# A nanobody against a cold-shock protein

An aspartate in a loop, followed by another aspartate and a methionine, was the most distinctive residue of the site. The target was a cold-shock protein from Actinomycetota, possibly a single domain of it, and the binder was a nanobody. All structures and binding effects here were computed, and none was measured.

Target sequence: MPQGTIKSFDHGTRSGSLVLDDMTEFAYDTATFQASALAELRIGQRVRFDLEGSGDDRRVTNLQLVSL

Starting nanobody: EVQLVESGGGLVQPGGSLRLSCAASGRTFSKYSMAWFRQAPGQEREFVAGINWDGGSTLYADSVRGRFTNSRDNSKNTLYLQMNSLRAEDTAVYYCAAHRWEYDSSSDSDKLKEYWGQGTLVTVSS

Residues were numbered sequentially along each chain, without an antibody scheme. In the starting model, the binder's Ser33, Asn52 and Trp101 met the target's Asp21–Asp22 loop, Ser57 and Leu59 covered target Met23, and His99 lay on target Thr5 and Arg46. Framework residues gathered around target Ile43 and Gly44. Each mutant was built on the best design so far, called the parent, and compared with it.

## Mutant 1

Leucine 59 to phenylalanine, in CDR2, was a large step backward in predicted binding. The leucine had rested against the target's Lys7, Val19 and Met23, and the mutant could not be placed reliably. A rigid ring may fit this patch less well than a smaller, branched side chain.

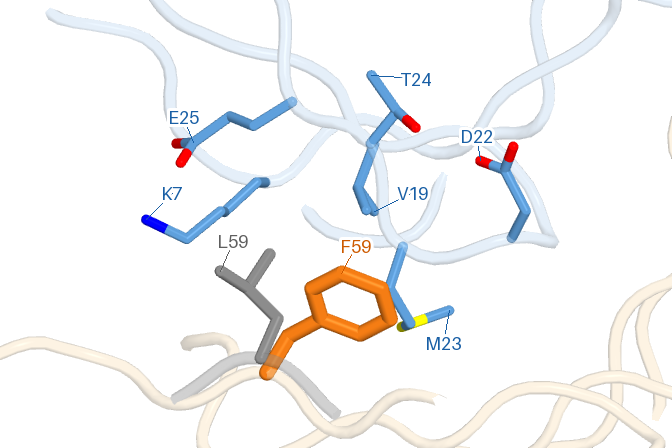
Leucine 59 to phenylalanine, overlaid on the parent's pose near target Lys7, Val19 and Met23, with the old side chain gray, the new one orange and target residues blue. Throughout, dashed lines are the polar contacts of just the one model drawn; the text counts only contacts that most of the models share.

## Mutant 2

With isoleucine 51 to valine, asparagine 52 to lysine and glutamate 114 to tyrosine, predicted binding dropped sharply. Asn52 had lain against target Asp22, while Ile51 grazed target Met23 and Glu114 grazed target Gly44 and Arg46. Although lysine could in principle pair with the aspartate, no dependable complex emerged, and no substitution could be singled out.

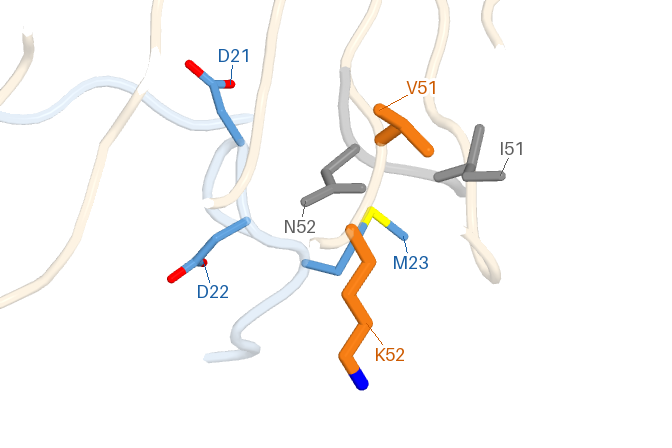
Asparagine 52 to lysine and isoleucine 51 to valine, with target Asp21, Asp22 and Met23.

## Mutant 3

The mutant carrying serine 33 to valine and leucine 59 to glutamate was modelled as a much weaker binder. Its placement was uncertain. Valine lacked the hydroxyl with which Ser33 had hydrogen-bonded to target Asp21, and glutamate brought charge to the greasy patch at target Val19 and Met23. Either could have been costly.

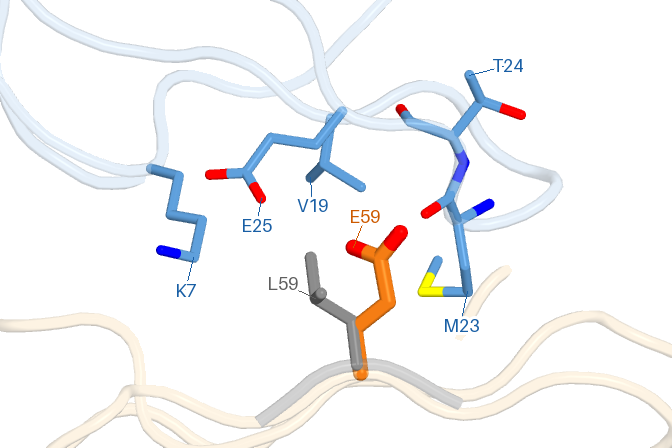
Leucine 59 to glutamate, overlaid on the parent's pose near target Lys7, Val19, Met23 and Glu25.

## Mutant 4

Tryptophan 101 to histidine, in CDR3, improved on the parent in predicted binding. The tryptophan had pressed against target Asp21. Histidine only brushed it, but the binder's Trp53 now settled against that aspartate. A smaller, more polar ring may have suited the acidic loop and left room for Trp53. This mutant became the parent.

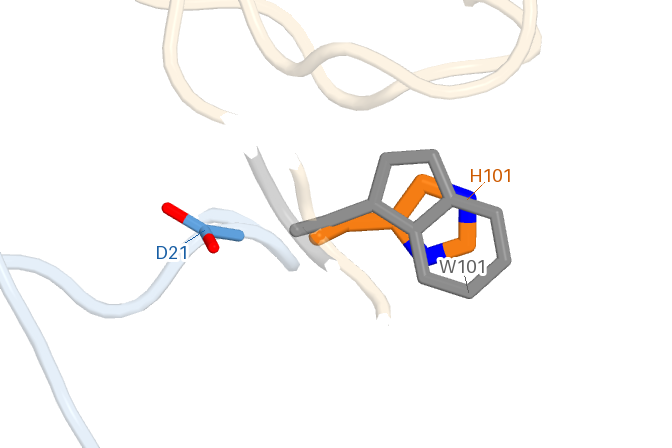
Tryptophan 101 to histidine, beside target Asp21.

## Mutant 5

Given glycine 50 to serine, serine 57 to tyrosine and leucine 112 to isoleucine, computed binding fell steeply. Gly50 had been at the edge of target Met23, Ser57 against it, and Leu112 against target Val66. The mutant found no convincing position. Added bulk around the methionine was a plausible cause, though it was not isolated.

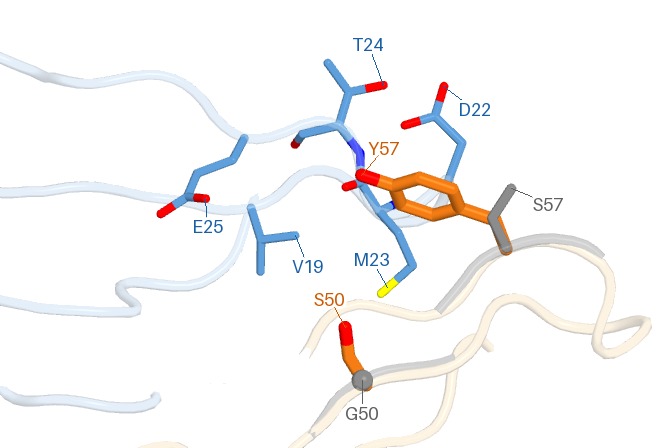
Serine 57 to tyrosine and glycine 50 to serine, overlaid on the parent's pose near target Asp22 and Met23.

## Mutant 6

Histidine 101 to tyrosine with aspartate 110 to arginine gave a seemingly far weaker binder in the model. His101 had lightly touched target Asp21, Asp110 had no lasting partner, and the new complex was unreliable. Tyrosine restored bulk at 101, and arginine may have been repelled by the target's Arg46 and Arg48.

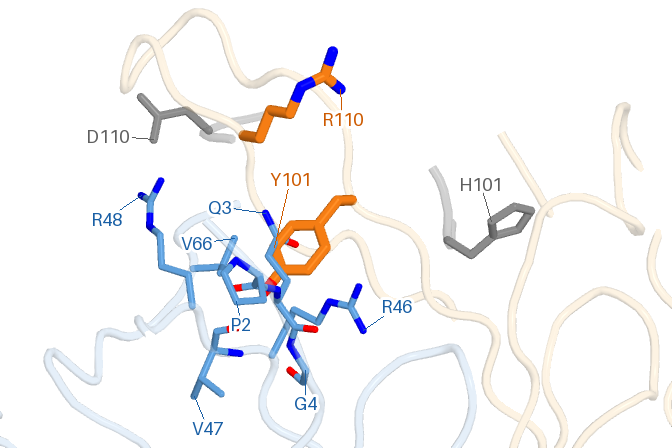
Histidine 101 to tyrosine and aspartate 110 to arginine, overlaid on the parent's pose with target Gln3, Arg46 and Arg48.

## Mutant 7

In predicted binding, isoleucine 51 to leucine with leucine 59 to phenylalanine was a major setback. Ile51 had skimmed target Met23, and Leu59 had covered target Lys7, Val19, Met23 and Glu25. No trustworthy arrangement remained. The phenylalanine alone had done the same in an earlier parent, so it probably sufficed here.

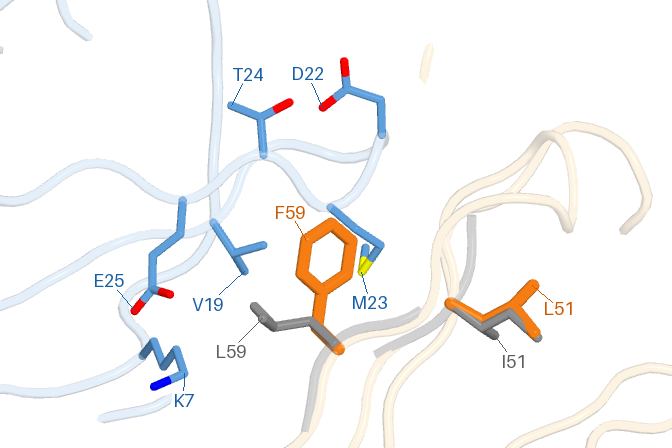
Leucine 59 to phenylalanine and isoleucine 51 to leucine, overlaid on the parent's pose near target Val19, Met23 and Glu25.

## Mutant 8

With isoleucine 51 to tyrosine, predicted binding fell a long way. The mutant could not be docked with any certainty, which the isoleucine's faint contact with target Met23 did not explain. This position usually faces into the nanobody, so its exact shape may have supported CDR2.

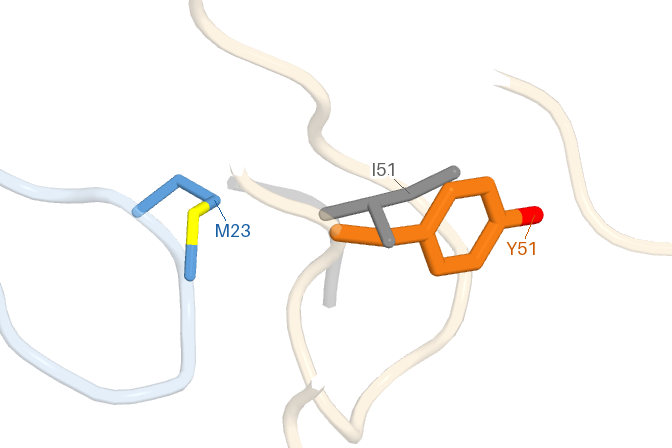
Isoleucine 51 to tyrosine, overlaid on the parent's pose near target Met23.

## Mutant 9

The leucine 112 to arginine mutant, modelled with the target, seemed no different as a binder. Leucine had leaned on target Val66, whereas arginine made no persistent contact. That hydrophobic contact was apparently dispensable. The parent was kept.

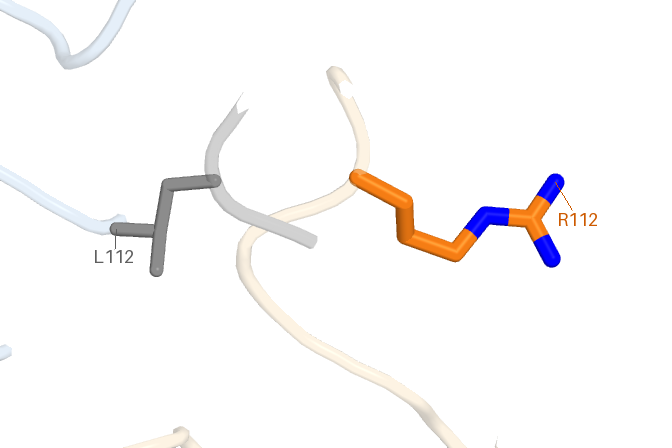
Leucine 112 to arginine, with the earlier binder overlaid on the new pose and no target residue near enough to draw.

## Mutant 10

Together, arginine 100 to glutamate, tyrosine 103 to arginine and lysine 113 to alanine were a gain in predicted binding. Glu100, like the arginine, only skirted target Asp21 and Arg46, and neither residue at 103 engaged the target consistently. Position 113 lost a faint contact with target Leu68, and binder Leu112 left target Val66. These contacts did not explain the gain, although a less positive CDR3 may have suited the surface around target Arg46. All three substitutions were carried forward.

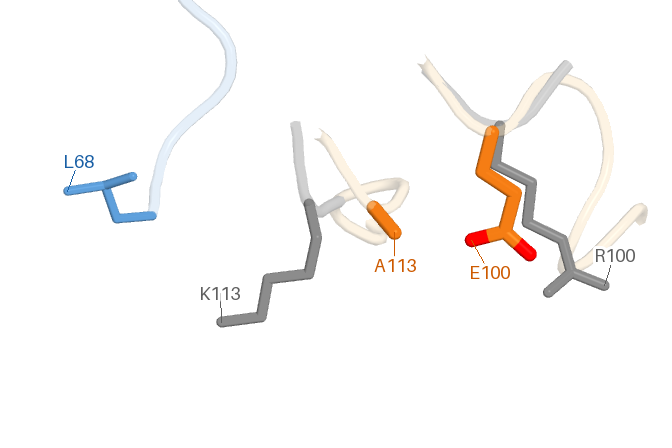
Arginine 100 to glutamate and lysine 113 to alanine, with target Leu68.

## Mutant 11

Predicted binding dropped heavily with isoleucine 51 to proline, serine 109 to histidine and aspartate 110 to asparagine. Ile51 and Asp110 had only grazed target Met23 and Arg48, respectively, and Ser109 had no regular partner. The mutant had no credible placement. Proline may have distorted the strand entering CDR2, but the effects could not be separated.

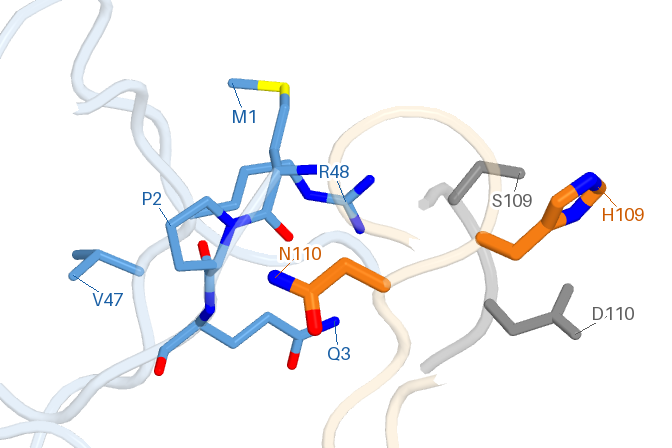
Aspartate 110 to asparagine and serine 109 to histidine, overlaid on the parent's pose near target Gln3 and Arg48.

## Mutant 12

Serine 33 to glycine, in CDR1, produced a much weaker binder in the model. The hydrogen bond and close contact with target Asp21 disappeared, and the binder's Asn52 and Trp53 came away from target Asp22. Binder Arg45 also left target Ile43 and approached the like-charged target Arg42. The serine hydroxyl therefore seemed to anchor the acidic loop and steady the wider interface.

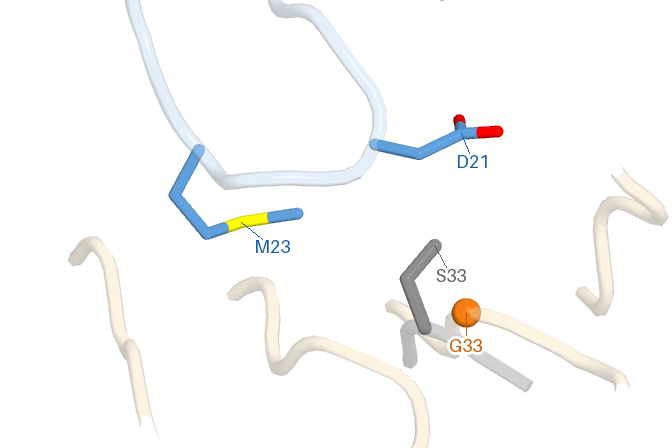
Serine 33 to glycine, with target Asp21 and Met23.

## Mutant 13

Tryptophan 53 to tyrosine with leucine 59 to phenylalanine was far behind the parent in computed binding. Trp53 had covered target Asp21 and Asp22, and Leu59 the patch around target Val19. As in every mutant with Phe59, the complex was poorly defined, leaving the tyrosine's own effect unknown.

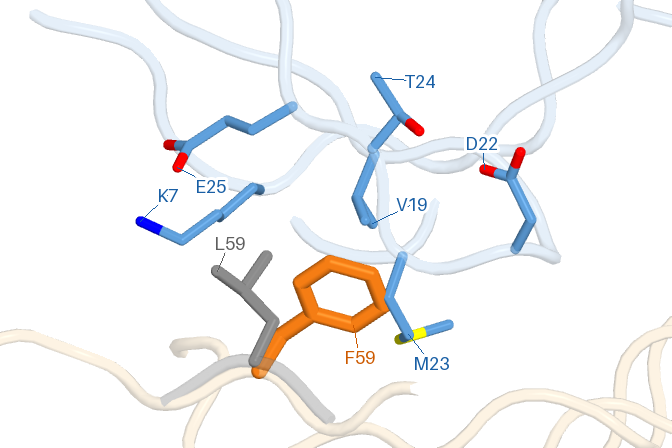
Leucine 59 to phenylalanine, overlaid on the parent's pose near target Lys7, Val19, Met23 and Glu25.

## Mutant 14

Given serine 57 to threonine and histidine 99 to leucine, predicted binding declined greatly. Threonine kept the contact with target Met23. Leucine kept target Thr5 but lost target Arg46, which binder Glu114 now touched. Binder Ser33 shifted its hydrogen bond from the side chain of target Asp21 to its backbone. Losing a flat ring beside the arginine may have mattered, though threonine could have contributed.

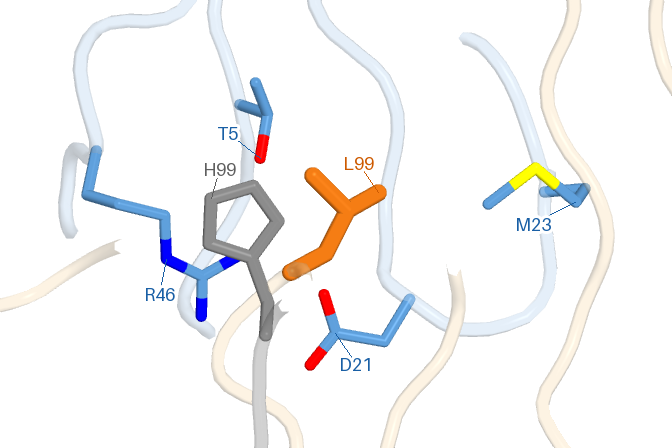
Histidine 99 to leucine, with target Thr5, Asp21, Met23 and Arg46.

## Mutant 15

The mutant with histidine 99 to tyrosine and leucine 112 to glutamine was modelled as a stronger binder. Tyrosine preserved the contacts with target Thr5 and Arg46 and added a hydrogen bond to the backbone of target Gly44. Glutamine gave up the leucine's contact, by then with target Gln3. The backbones of binder Glu100 and Arg103 gained hydrogen bonds to target Arg46 and Gln3, respectively, while binder Arg45 stopped leaning on target Ile43. A longer ring with a polar tip plausibly helped, but it was not tested alone. Both substitutions entered the parent.

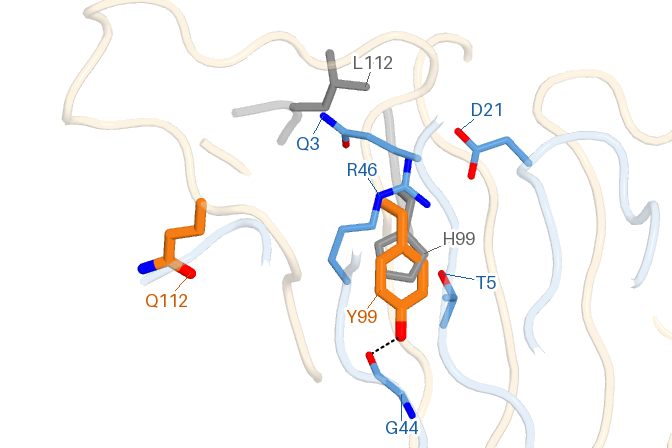
Histidine 99 to tyrosine and leucine 112 to glutamine, with target Gln3, Thr5, Gly44 and Arg46.

## Mutant 16

Serine 33 to aspartate, tryptophan 53 to serine and alanine 113 to threonine were a large loss in predicted binding. No reliable complex formed in the model. Asp33 put a negative charge where serine had bonded to target Asp21, and Ser53 removed the ring covering target Asp21 and Asp22. Thr113 enlarged a residue that had nestled against target Arg46 and Val66. Any of these might have contributed.

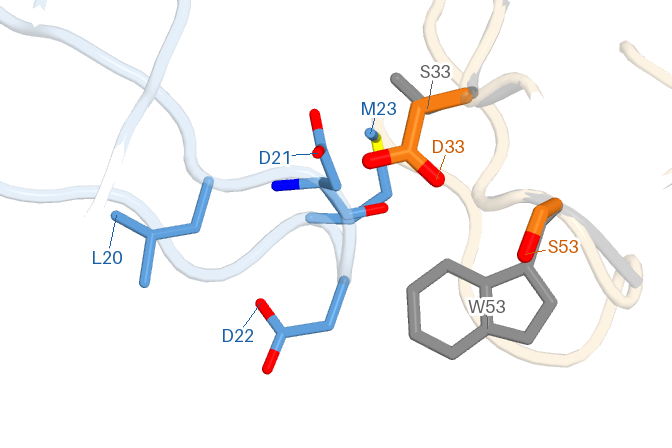
Serine 33 to aspartate and tryptophan 53 to serine, overlaid on the parent's pose near target Asp21 and Asp22.

## Mutant 17

With isoleucine 51 to leucine alone, predicted binding dropped. Both side chains only brushed target Met23, and binder Glu44 gained a contact with target Ile43, so the contacts offered no explanation. The result fitted an internal role for isoleucine's shape. The parent was retained.

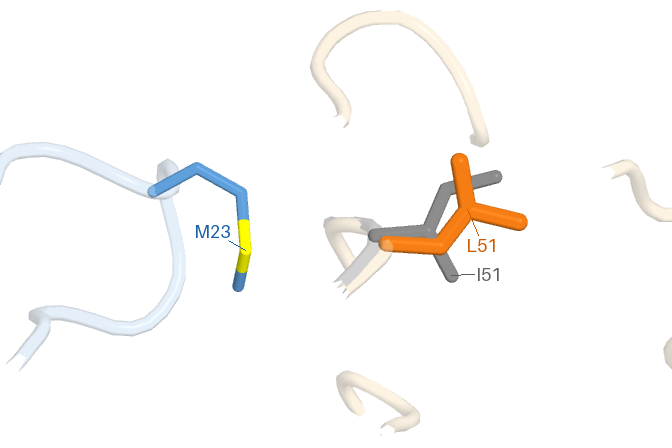
Isoleucine 51 to leucine, near target Met23.

## The final design

Mutant 15 was the best overall, with a confidently modelled interface and far better predicted binding than the start. It carried Tyr99, Glu100, His101, Arg103, Gln112 and Ala113, all in CDR3.

Final nanobody: EVQLVESGGGLVQPGGSLRLSCAASGRTFSKYSMAWFRQAPGQEREFVAGINWDGGSTLYADSVRGRFTNSRDNSKNTLYLQMNSLRAEDTAVYYCAAYEHERDSSSDSDKQAEYWGQGTLVTVSS

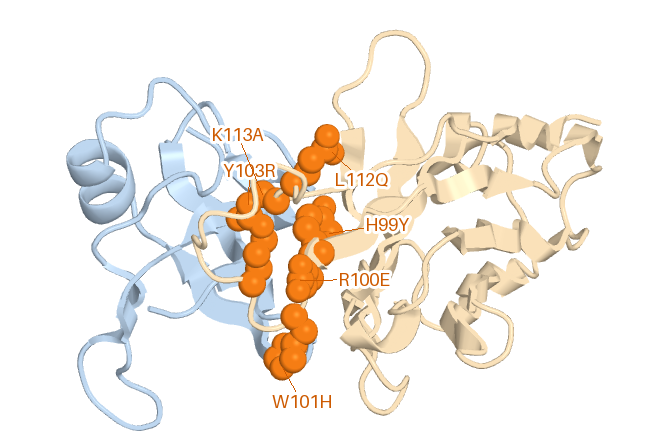
The whole final complex, with the target pale blue, the binder pale orange and side chains differing from the start as orange spheres.

## What the predictions favored

At the target's Asp21–Asp22 loop, the predictions favored compact hydrogen-bonding side chains. Binder Ser33 and His101 both bonded to Asp21 in the final model, flanked by Asn52 and Trp53. The target's Lys7, Val19 and Met23 patch was best served by a medium-sized aliphatic leucine at binder position 59, with a small Ser57 alongside.

At target Thr5 and Arg46, the favored design placed an aromatic ring at binder position 99, with a polar tip reaching the Gly44 backbone. Its CDR3 backbone bonded to target Arg46 and Gln3, and a small Ala113 fitted against target Arg46 and Val66. The unchanged framework completed the interface: Phe37 and Trp116 at target Gly44, Arg45 at the target Ile43 backbone, Phe47 at target Lys7 and Glu44 at target His11.

The predictions argued against phenylalanine at binder position 59, removing the hydroxyl at 33, and replacing Ile51, despite its slight contact. Evidence against extra bulk at 50 and 57, leucine at 99 and arginine at 110 came only from combined substitutions. Position 112 appeared to need no hydrophobic side chain.